Fitting a minibinder to a DUF6917 domain

A phenylalanine sits among the valines, leucines and other strand residues of this site, with charged and polar side chains around them. The target is a DUF6917 domain-containing protein from Thermotogota, and the binder has 79 residues. All structures and outcomes here come from computation, and none has been confirmed by experiment.

Target sequence: MKEPYSTGMLKFDPYAKKQPVIGRVVVVLRGRLDNRSLSLIEPHSRALRIGEIHEILMTDEKEAIPGKTVNRVAYIAFVEIVQAGVIVSNDIVRLGDGRQIGRLVGFDETHMPNHQNIVIYSDQLISGEELGLEIGEMIVFEKEG

Starting binder: QVEFDEDGGVYRYRGSFETSGGTIEFELRFTKASSDTLPNIRRSVLAFFREELSNLVDPDEFDEAARQIEELFERLRDQ

Computed backbone of the complex, before any changes:
Amino acid sequence: MKEPYSTGMLKFDPYAKKQPVIGRVVVVLRGRLDNRSLSLIEPHSRALRIGEIHEILMTDEKEAIPGKTVNRVAYIAFVEIVQAGVIVSNDIVRLGDGRQIGRLVGFDETHMPNHQNIVIYSDQLISGEELGLEIGEMIVFEKEG
Amino acid sequence: QVEFDEDGGVYRYRGSFETSGGTIEFELRFTKASSDTLPNIRRSVLAFFREELSNLVDPDEFDEAARQIEELFERLRDQ
Repeated sequence: MKEPYSTGMLKFDPYAKKQPVIGRVVVVLRGRLDNRSLSLIEPHSRALRIGEIHEILMTDEKEAIPGKTVNRVAYIAFVEIVQAGVIVSNDIVRLGDGRQIGRLVGFDETHMPNHQNIVIYSDQLISGEELGLEIGEMIVFEKEG
Repeated sequence: QVEFDEDGGVYRYRGSFETSGGTIEFELRFTKASSDTLPNIRRSVLAFFREELSNLVDPDEFDEAARQIEELFERLRDQ
């Protein structure tokens, strides 16, 4: 007990292995807006259940974090959740082939209760059709690190 | 200006709408493969159109686009 007593050197594991959350692409989108005024909600996480449909948007705004407004967006896809769990800001977002398409930065609930907007960040603002997404493709949210 | 097509069970909806900031284009591509989730997809797509387009386009253009999307989902349900 005392050997790892340095403050901050030993911590409980605050991130017990988070299971990946997986959505299946059911709609591929193309479109961009420069003035969307999308307000990211303050909470950093959301629990997603199997069968829920959610929208994924991309922004190239580096300031995008929970509580901020983003204006430049590209529309990616609607996904149906096929593996449930919690998605969290800074989750890595990948396609089923392993390619990273962004990092989760927050959520918008403008369309609730119908669906949630999941917002990811990428350096390159491109939409789902331009990414080459296919219907049925998996999108995986997994813990950073 | 709205167009719809079906090819091999894949449905594509394309819209080109005039706004004060210029012409915007949206595309949606989907299949009936998720028929057990089709009502949820319909609801999400209609909410998308309402929130993304209703404030940007002429009301008559929006109403027509919404009607076309509703009609599309009605046909899918009846198949």

The binder's third strand pairs with the target's backbone at V28 and R30. Its first helix lies across that phenylalanine, the target's F78, and reaches Y75, H111 and N114. Every swap is in the binder, and each mutant is compared with the parent, the best design so far.

Problem. What does T37D+V45Y do, changing a loop residue and a residue of the first helix?

Solution. It is predicted to weaken binding greatly. In the parent, T37 touches the target's E80 and V45 rests on its F78. Aspartate may be repelled by E80, or tyrosine may be too bulky, but the mutant cannot be placed reliably, so both remain guesses. The parent stays.

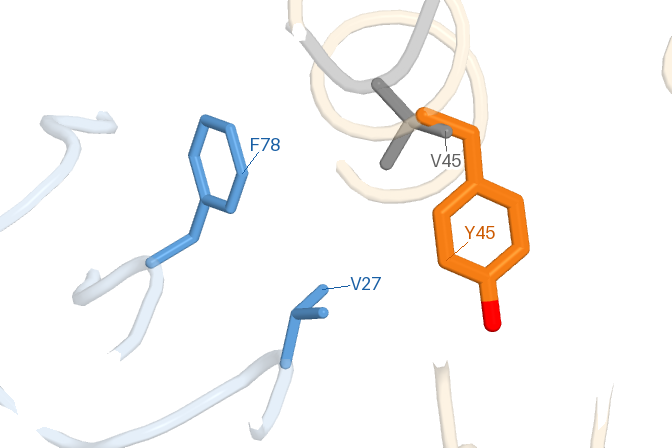
V45Y near the target's V27 and F78, with the old side chain gray, the new one orange and target residues blue. Only one of the repeated predictions is pictured each time, with dashes for its possible hydrogen bonds; the text follows the consensus of the predictions, so the two can differ.

Problem. How does T37P+R43K fare, in the same loop and helix?

Solution. The calculation disfavors it, and it is dropped. Proline restricts the loop near the target's E80, while lysine changes the side chain that touches the target's N114. The docking is again uncertain, and neither swap can be singled out.

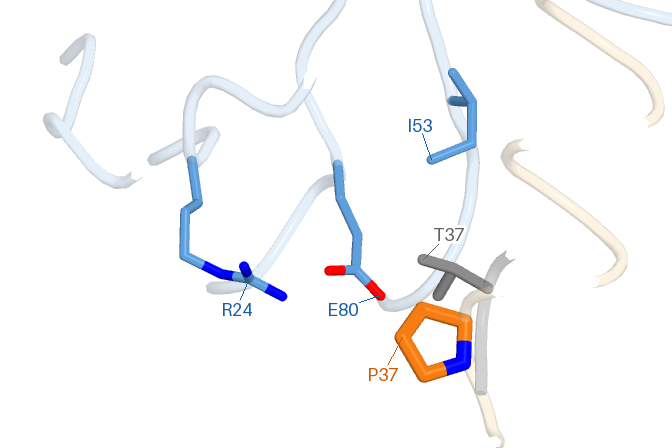
T37P with the target's R24, I53 and E80.

Problem. What follows from F30I, in the third strand?

Solution. The modelled interface improves, and this mutant becomes the parent. Both side chains lie against the target's V27, so the contacts do not explain the gain. Isoleucine's branched shape generally suits strands and may fit this spot better than a ring.

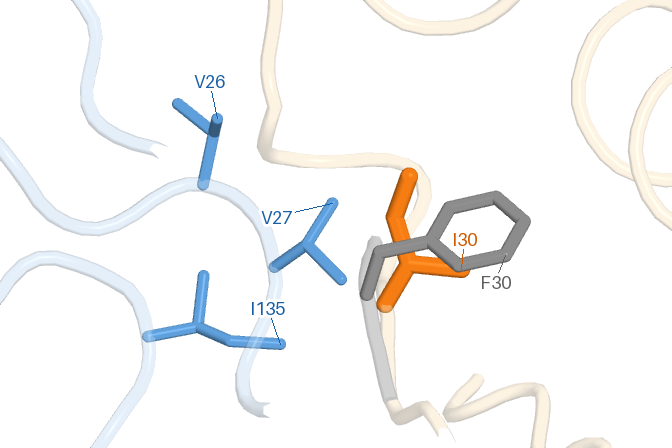
F30I with the target's V26, V27 and I135.

Problem. What about T37K in the loop plus E51D in the helix?

Solution. The pair is predicted to strengthen binding and is carried forward. The binder's residue 37 shifts from the target's E80 to its G51. The shorter D51 still touches the target's T110 and H111 and adds a hydrogen bond to H111. The binder's D36 now lies near E80, a repulsion the lysine might offset. Either swap could supply the gain.

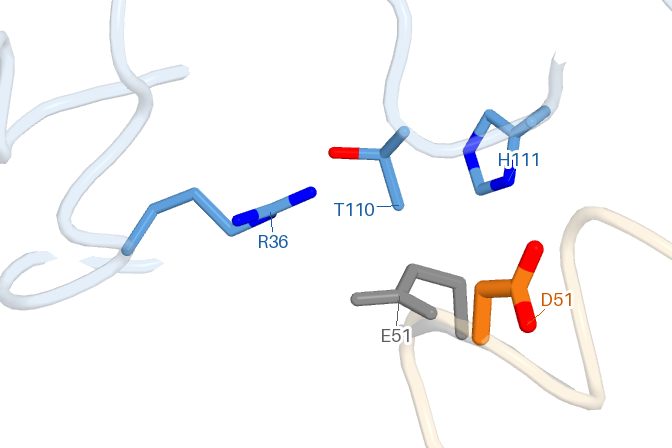
E51D with the target's R36, T110 and H111.

Problem. How does the parent respond to A33Q+A47L+F48L, one loop swap and two in the helix?

Solution. The calculation favors the trio, which joins the parent. Q33 only grazes the target. L47 offers the target's N114 a larger side chain, and L48 covers its E55, Y75 and F78 as phenylalanine did. The binder's R43 and S44 gain hydrogen bonds to N114, while S44 gives up its bond to the target's H115. The helix may settle better, though no swap earns the credit alone.

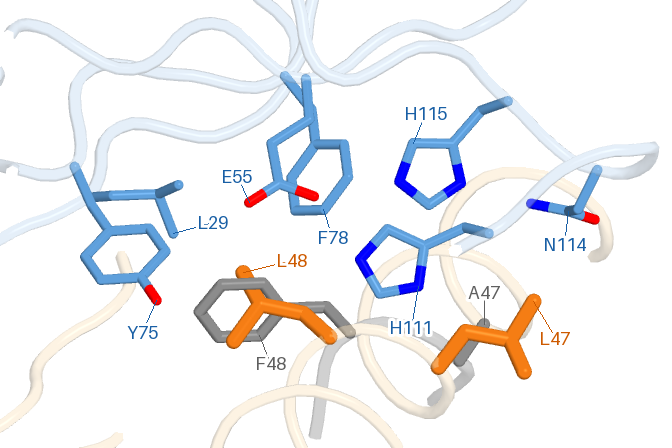
F48L and A47L with the target's L29, E55, Y75, F78, H111, N114 and H115.

Problem. What happens with E27Y in the third strand plus S44N in the helix?

Solution. The modelled interface deteriorates sharply, so the parent stands. Y27 keeps the backbone pairing with the target's R30 but loses the salt bridge. N44 bonds to the target's H115 in place of N114. The binder's R12 loses its salt bridge to the target's E129, and R43 its bond to N114. The larger side chains may disturb both regions.

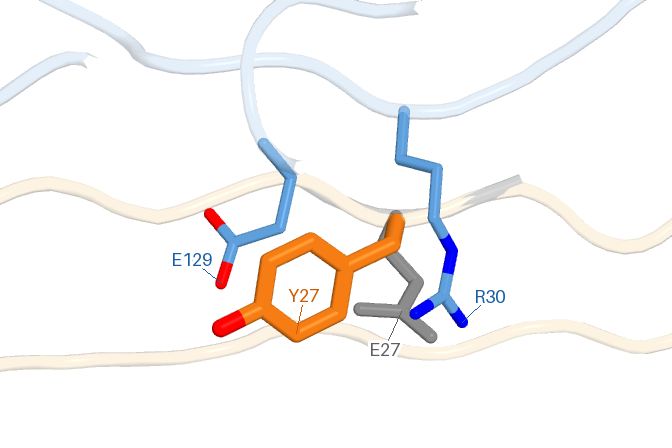
E27Y with the target's R30 and E129.

Problem. And E27Q+L47V, again in strand and helix?

Solution. Predicted binding is about the same, and the parent is kept. Q27 preserves the backbone pairing, although the salt bridges from the binder's residues 25 and 27 to the target's R30 disappear. V47 touches the target's H111 as well as N114. Those bridges may matter little, or their loss may be offset by removing a negative charge near the target's E129.

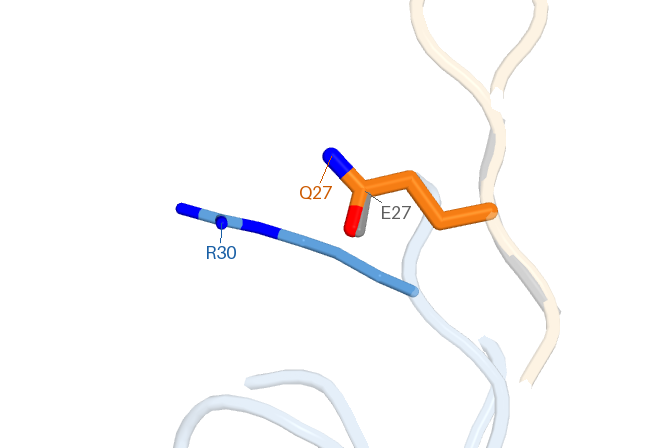
E27Q with the target's R30.

Problem. What is the effect of F26V, in the third strand?

Solution. It is predicted to impair binding and is set aside. The parent's ring lies against the target's L29, G31 and Y75, whereas valine only brushes R30. Polar contact between the binder's E52 and the target's H111 also goes. This position seems to need a side chain with enough reach to cover that patch.

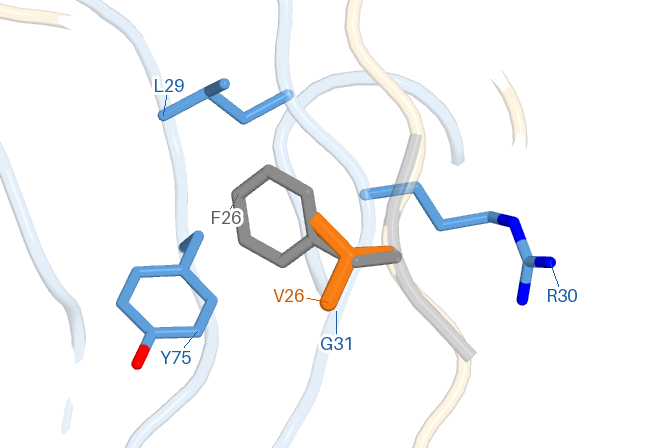
F26V with the target's L29, R30, G31 and Y75.

Problem. What comes of L48M+L56V, both in the first helix?

Solution. The calculation sees little difference, so the parent remains. M48 keeps leucine's partners and also reaches the target's L29. V56 loses touch with the target's L33, and the binder's E52 loses its bond to H111. Gains and losses may cancel.

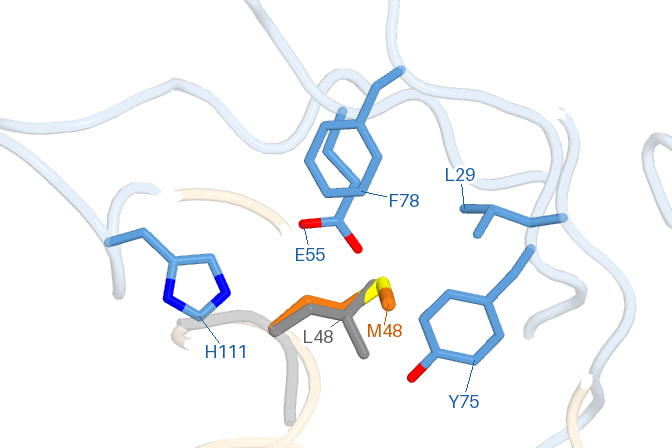
L48M with the target's L29, E55, Y75, F78 and H111.

Problem. How does the loop take the charge reversal K37D?

Solution. The calculation strongly disfavors it, and lysine stays. In this parent K37 touches the target's G51 and E80, but aspartate makes no lasting contact. Farther away, the binder's R12 and R29 lose their salt bridges to the target's E129. A second acid beside the binder's D36 is plausibly repelled by E80, which could also account for the T37D+V45Y result.

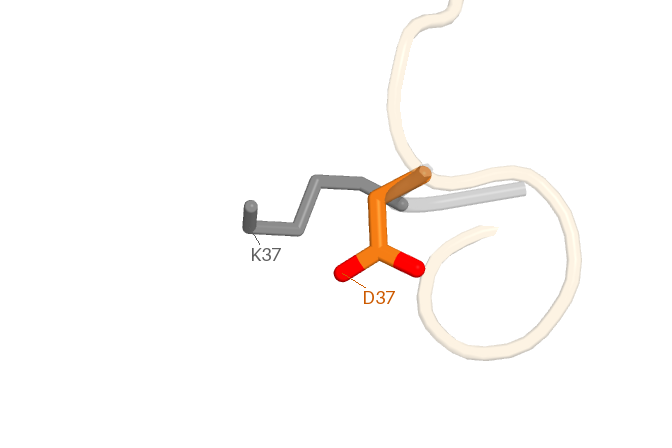
K37D, with the old binder laid onto the new pose and no target residue near enough to draw.

Problem. What does R43Y do in the helix?

Solution. Binding is predicted to weaken severely, and the swap is discarded. R43 lies against the target's N114 and hydrogen bonds to it. A rigid, uncharged ring may be unable to copy that arrangement, but the mutant has no trustworthy placement to confirm this.

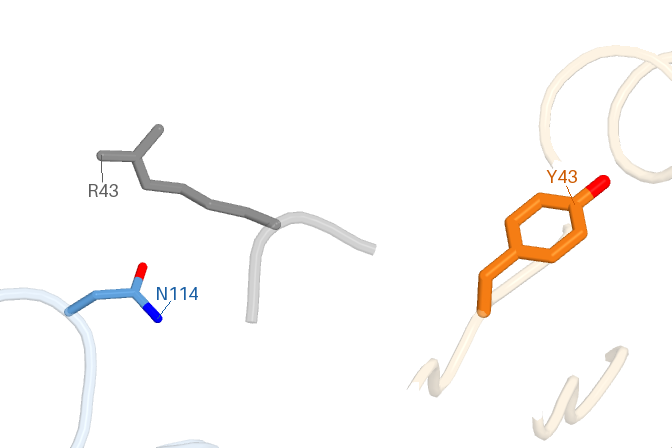
R43Y near the target's N114, with the mutant laid onto the parent's pose.

Problem. What about R12K+L28K, in the second and third strands?

Solution. This pair is predicted to impair binding heavily and is not kept. The parent's R12 forms a salt bridge with the target's E129, and L28 rests on its V27. Lysine preserves the charge at 12 but brings one into a nonpolar contact at 28. That makes L28K the likelier cause, though the swaps come together and the pose is uncertain.

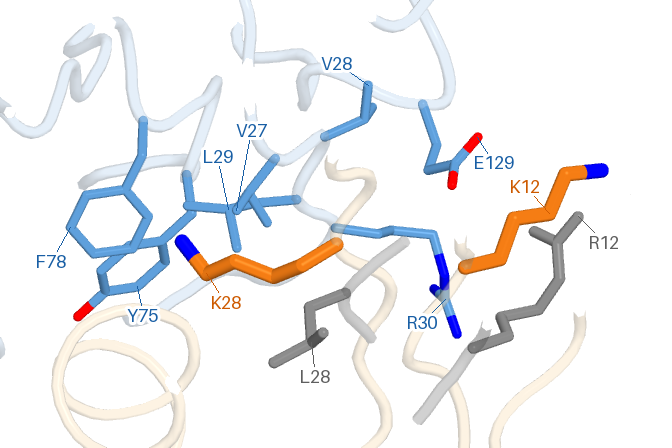
L28K and R12K on the parent's pose, with the target's V27, V28, L29, R30, Y75, F78 and E129.

Problem. How does K37N in the loop plus S44T in the helix compare?

Solution. The modelled interface deteriorates, leaving the parent in place. N37 only skims the target's G51 and I53. T44 keeps the bond to the target's N114 and adds contact with H115, but the binder's L48 and D51 lose touch with the target's E55 and T110, respectively. Either the missing lysine or a nudge from threonine's methyl group could be responsible.

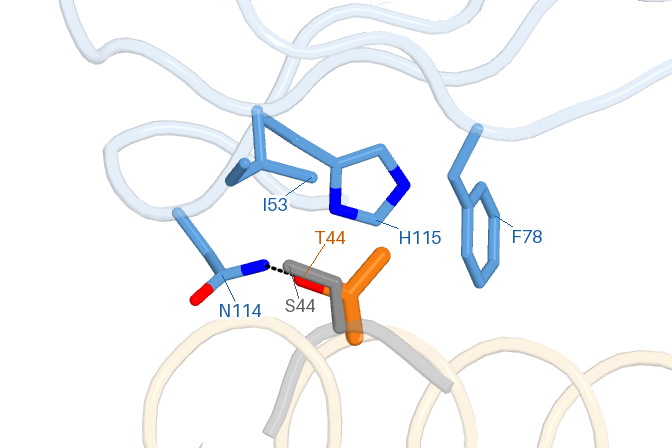
S44T with the target's I53, F78, N114 and H115.

Problem. What follows from T31R in the third strand plus E52D in the helix?

Solution. The pair is predicted to improve binding and forms the new parent. R31 touches the target's I135, as threonine did. D52 retains the salt bridge to the target's R36 and the hydrogen bond to Y75, but stops packing against Y75 and loses H111. These contacts offer no clear reason for the gain. Arginine's charge might suit the nearby target E134.

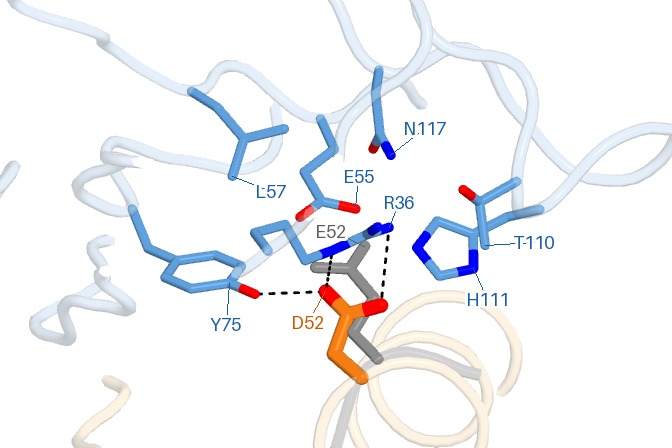
E52D with the target's R36, E55, L57, Y75, T110, H111 and N117.

Problem. What is the effect of Y11H+E27S, in the second and third strands?

Solution. The modelled interface is essentially no better or worse, and the parent stays. Neither residue at the binder's position 11 holds a contact with the target. S27 keeps the backbone pairing with the target's R30 and trades the salt bridge for a hydrogen bond to its E129. As with glutamine, the charge at 27 appears dispensable.

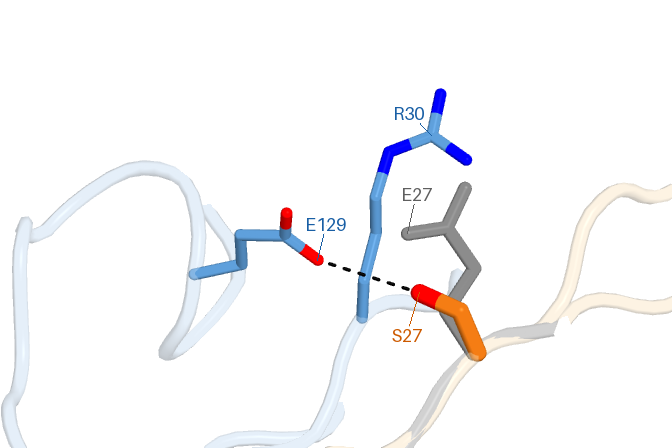
E27S with the target's R30 and E129.

Problem. What does V45I do in the helix?

Solution. Predicted binding hardly changes, so valine is retained. I45 touches the target's V27 as well as F78, and the binder's N40 picks up contact with the target's I53. There seems to be room for an extra carbon, but no clear reward.

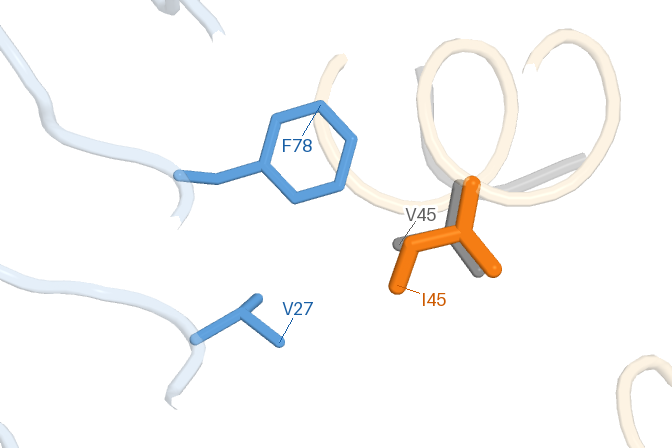
V45I with the target's V27 and F78.

The best design carries F30I+T31R+A33Q+T37K+A47L+F48L+E51D+E52D. It is predicted to bind far better than the starting binder, and its interface is modelled with confidence.

Final binder: QVEFDEDGGVYRYRGSFETSGGTIEFELRIRKQSSDKLPNIRRSVLLLFRDDLSNLVDPDEFDEAARQIEELFERLRDQ

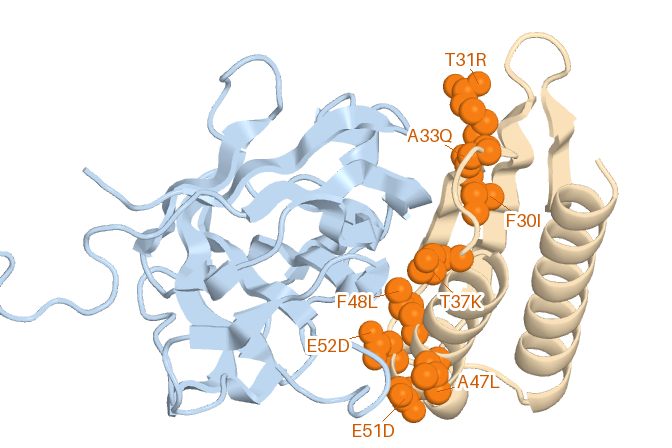
The final complex, with the target pale blue, the binder pale orange and the side chains that differ from the start as orange spheres.

What does this target want? The predictions favor a binder strand paired with the target's V28 and R30, with nonpolar side chains covering the surface nearby: a large F26 over the target's L29 and Y75, and L28 and I30 on its V27. The binder's R12 and R29 meet the target's E129, while position 27 appears to accept glutamate, glutamine or serine.

Along the helix, they favor valine or isoleucine at 45 and leucine or methionine at 48 against the target's F78. Polar partners complete the fit: R43 and a small S44 for the target's N114, D51 for its H111, and D52 for its R36 and Y75. Lysine does best of the residues tried at loop position 37.

The clearest things to avoid in the binder, by prediction, are an acid at 37, tyrosine at 43 and shrinking 26 to valine. A charge at 28, a ring at 27 or 45 and larger residues at 44 are also suspect, though each appears only alongside another swap.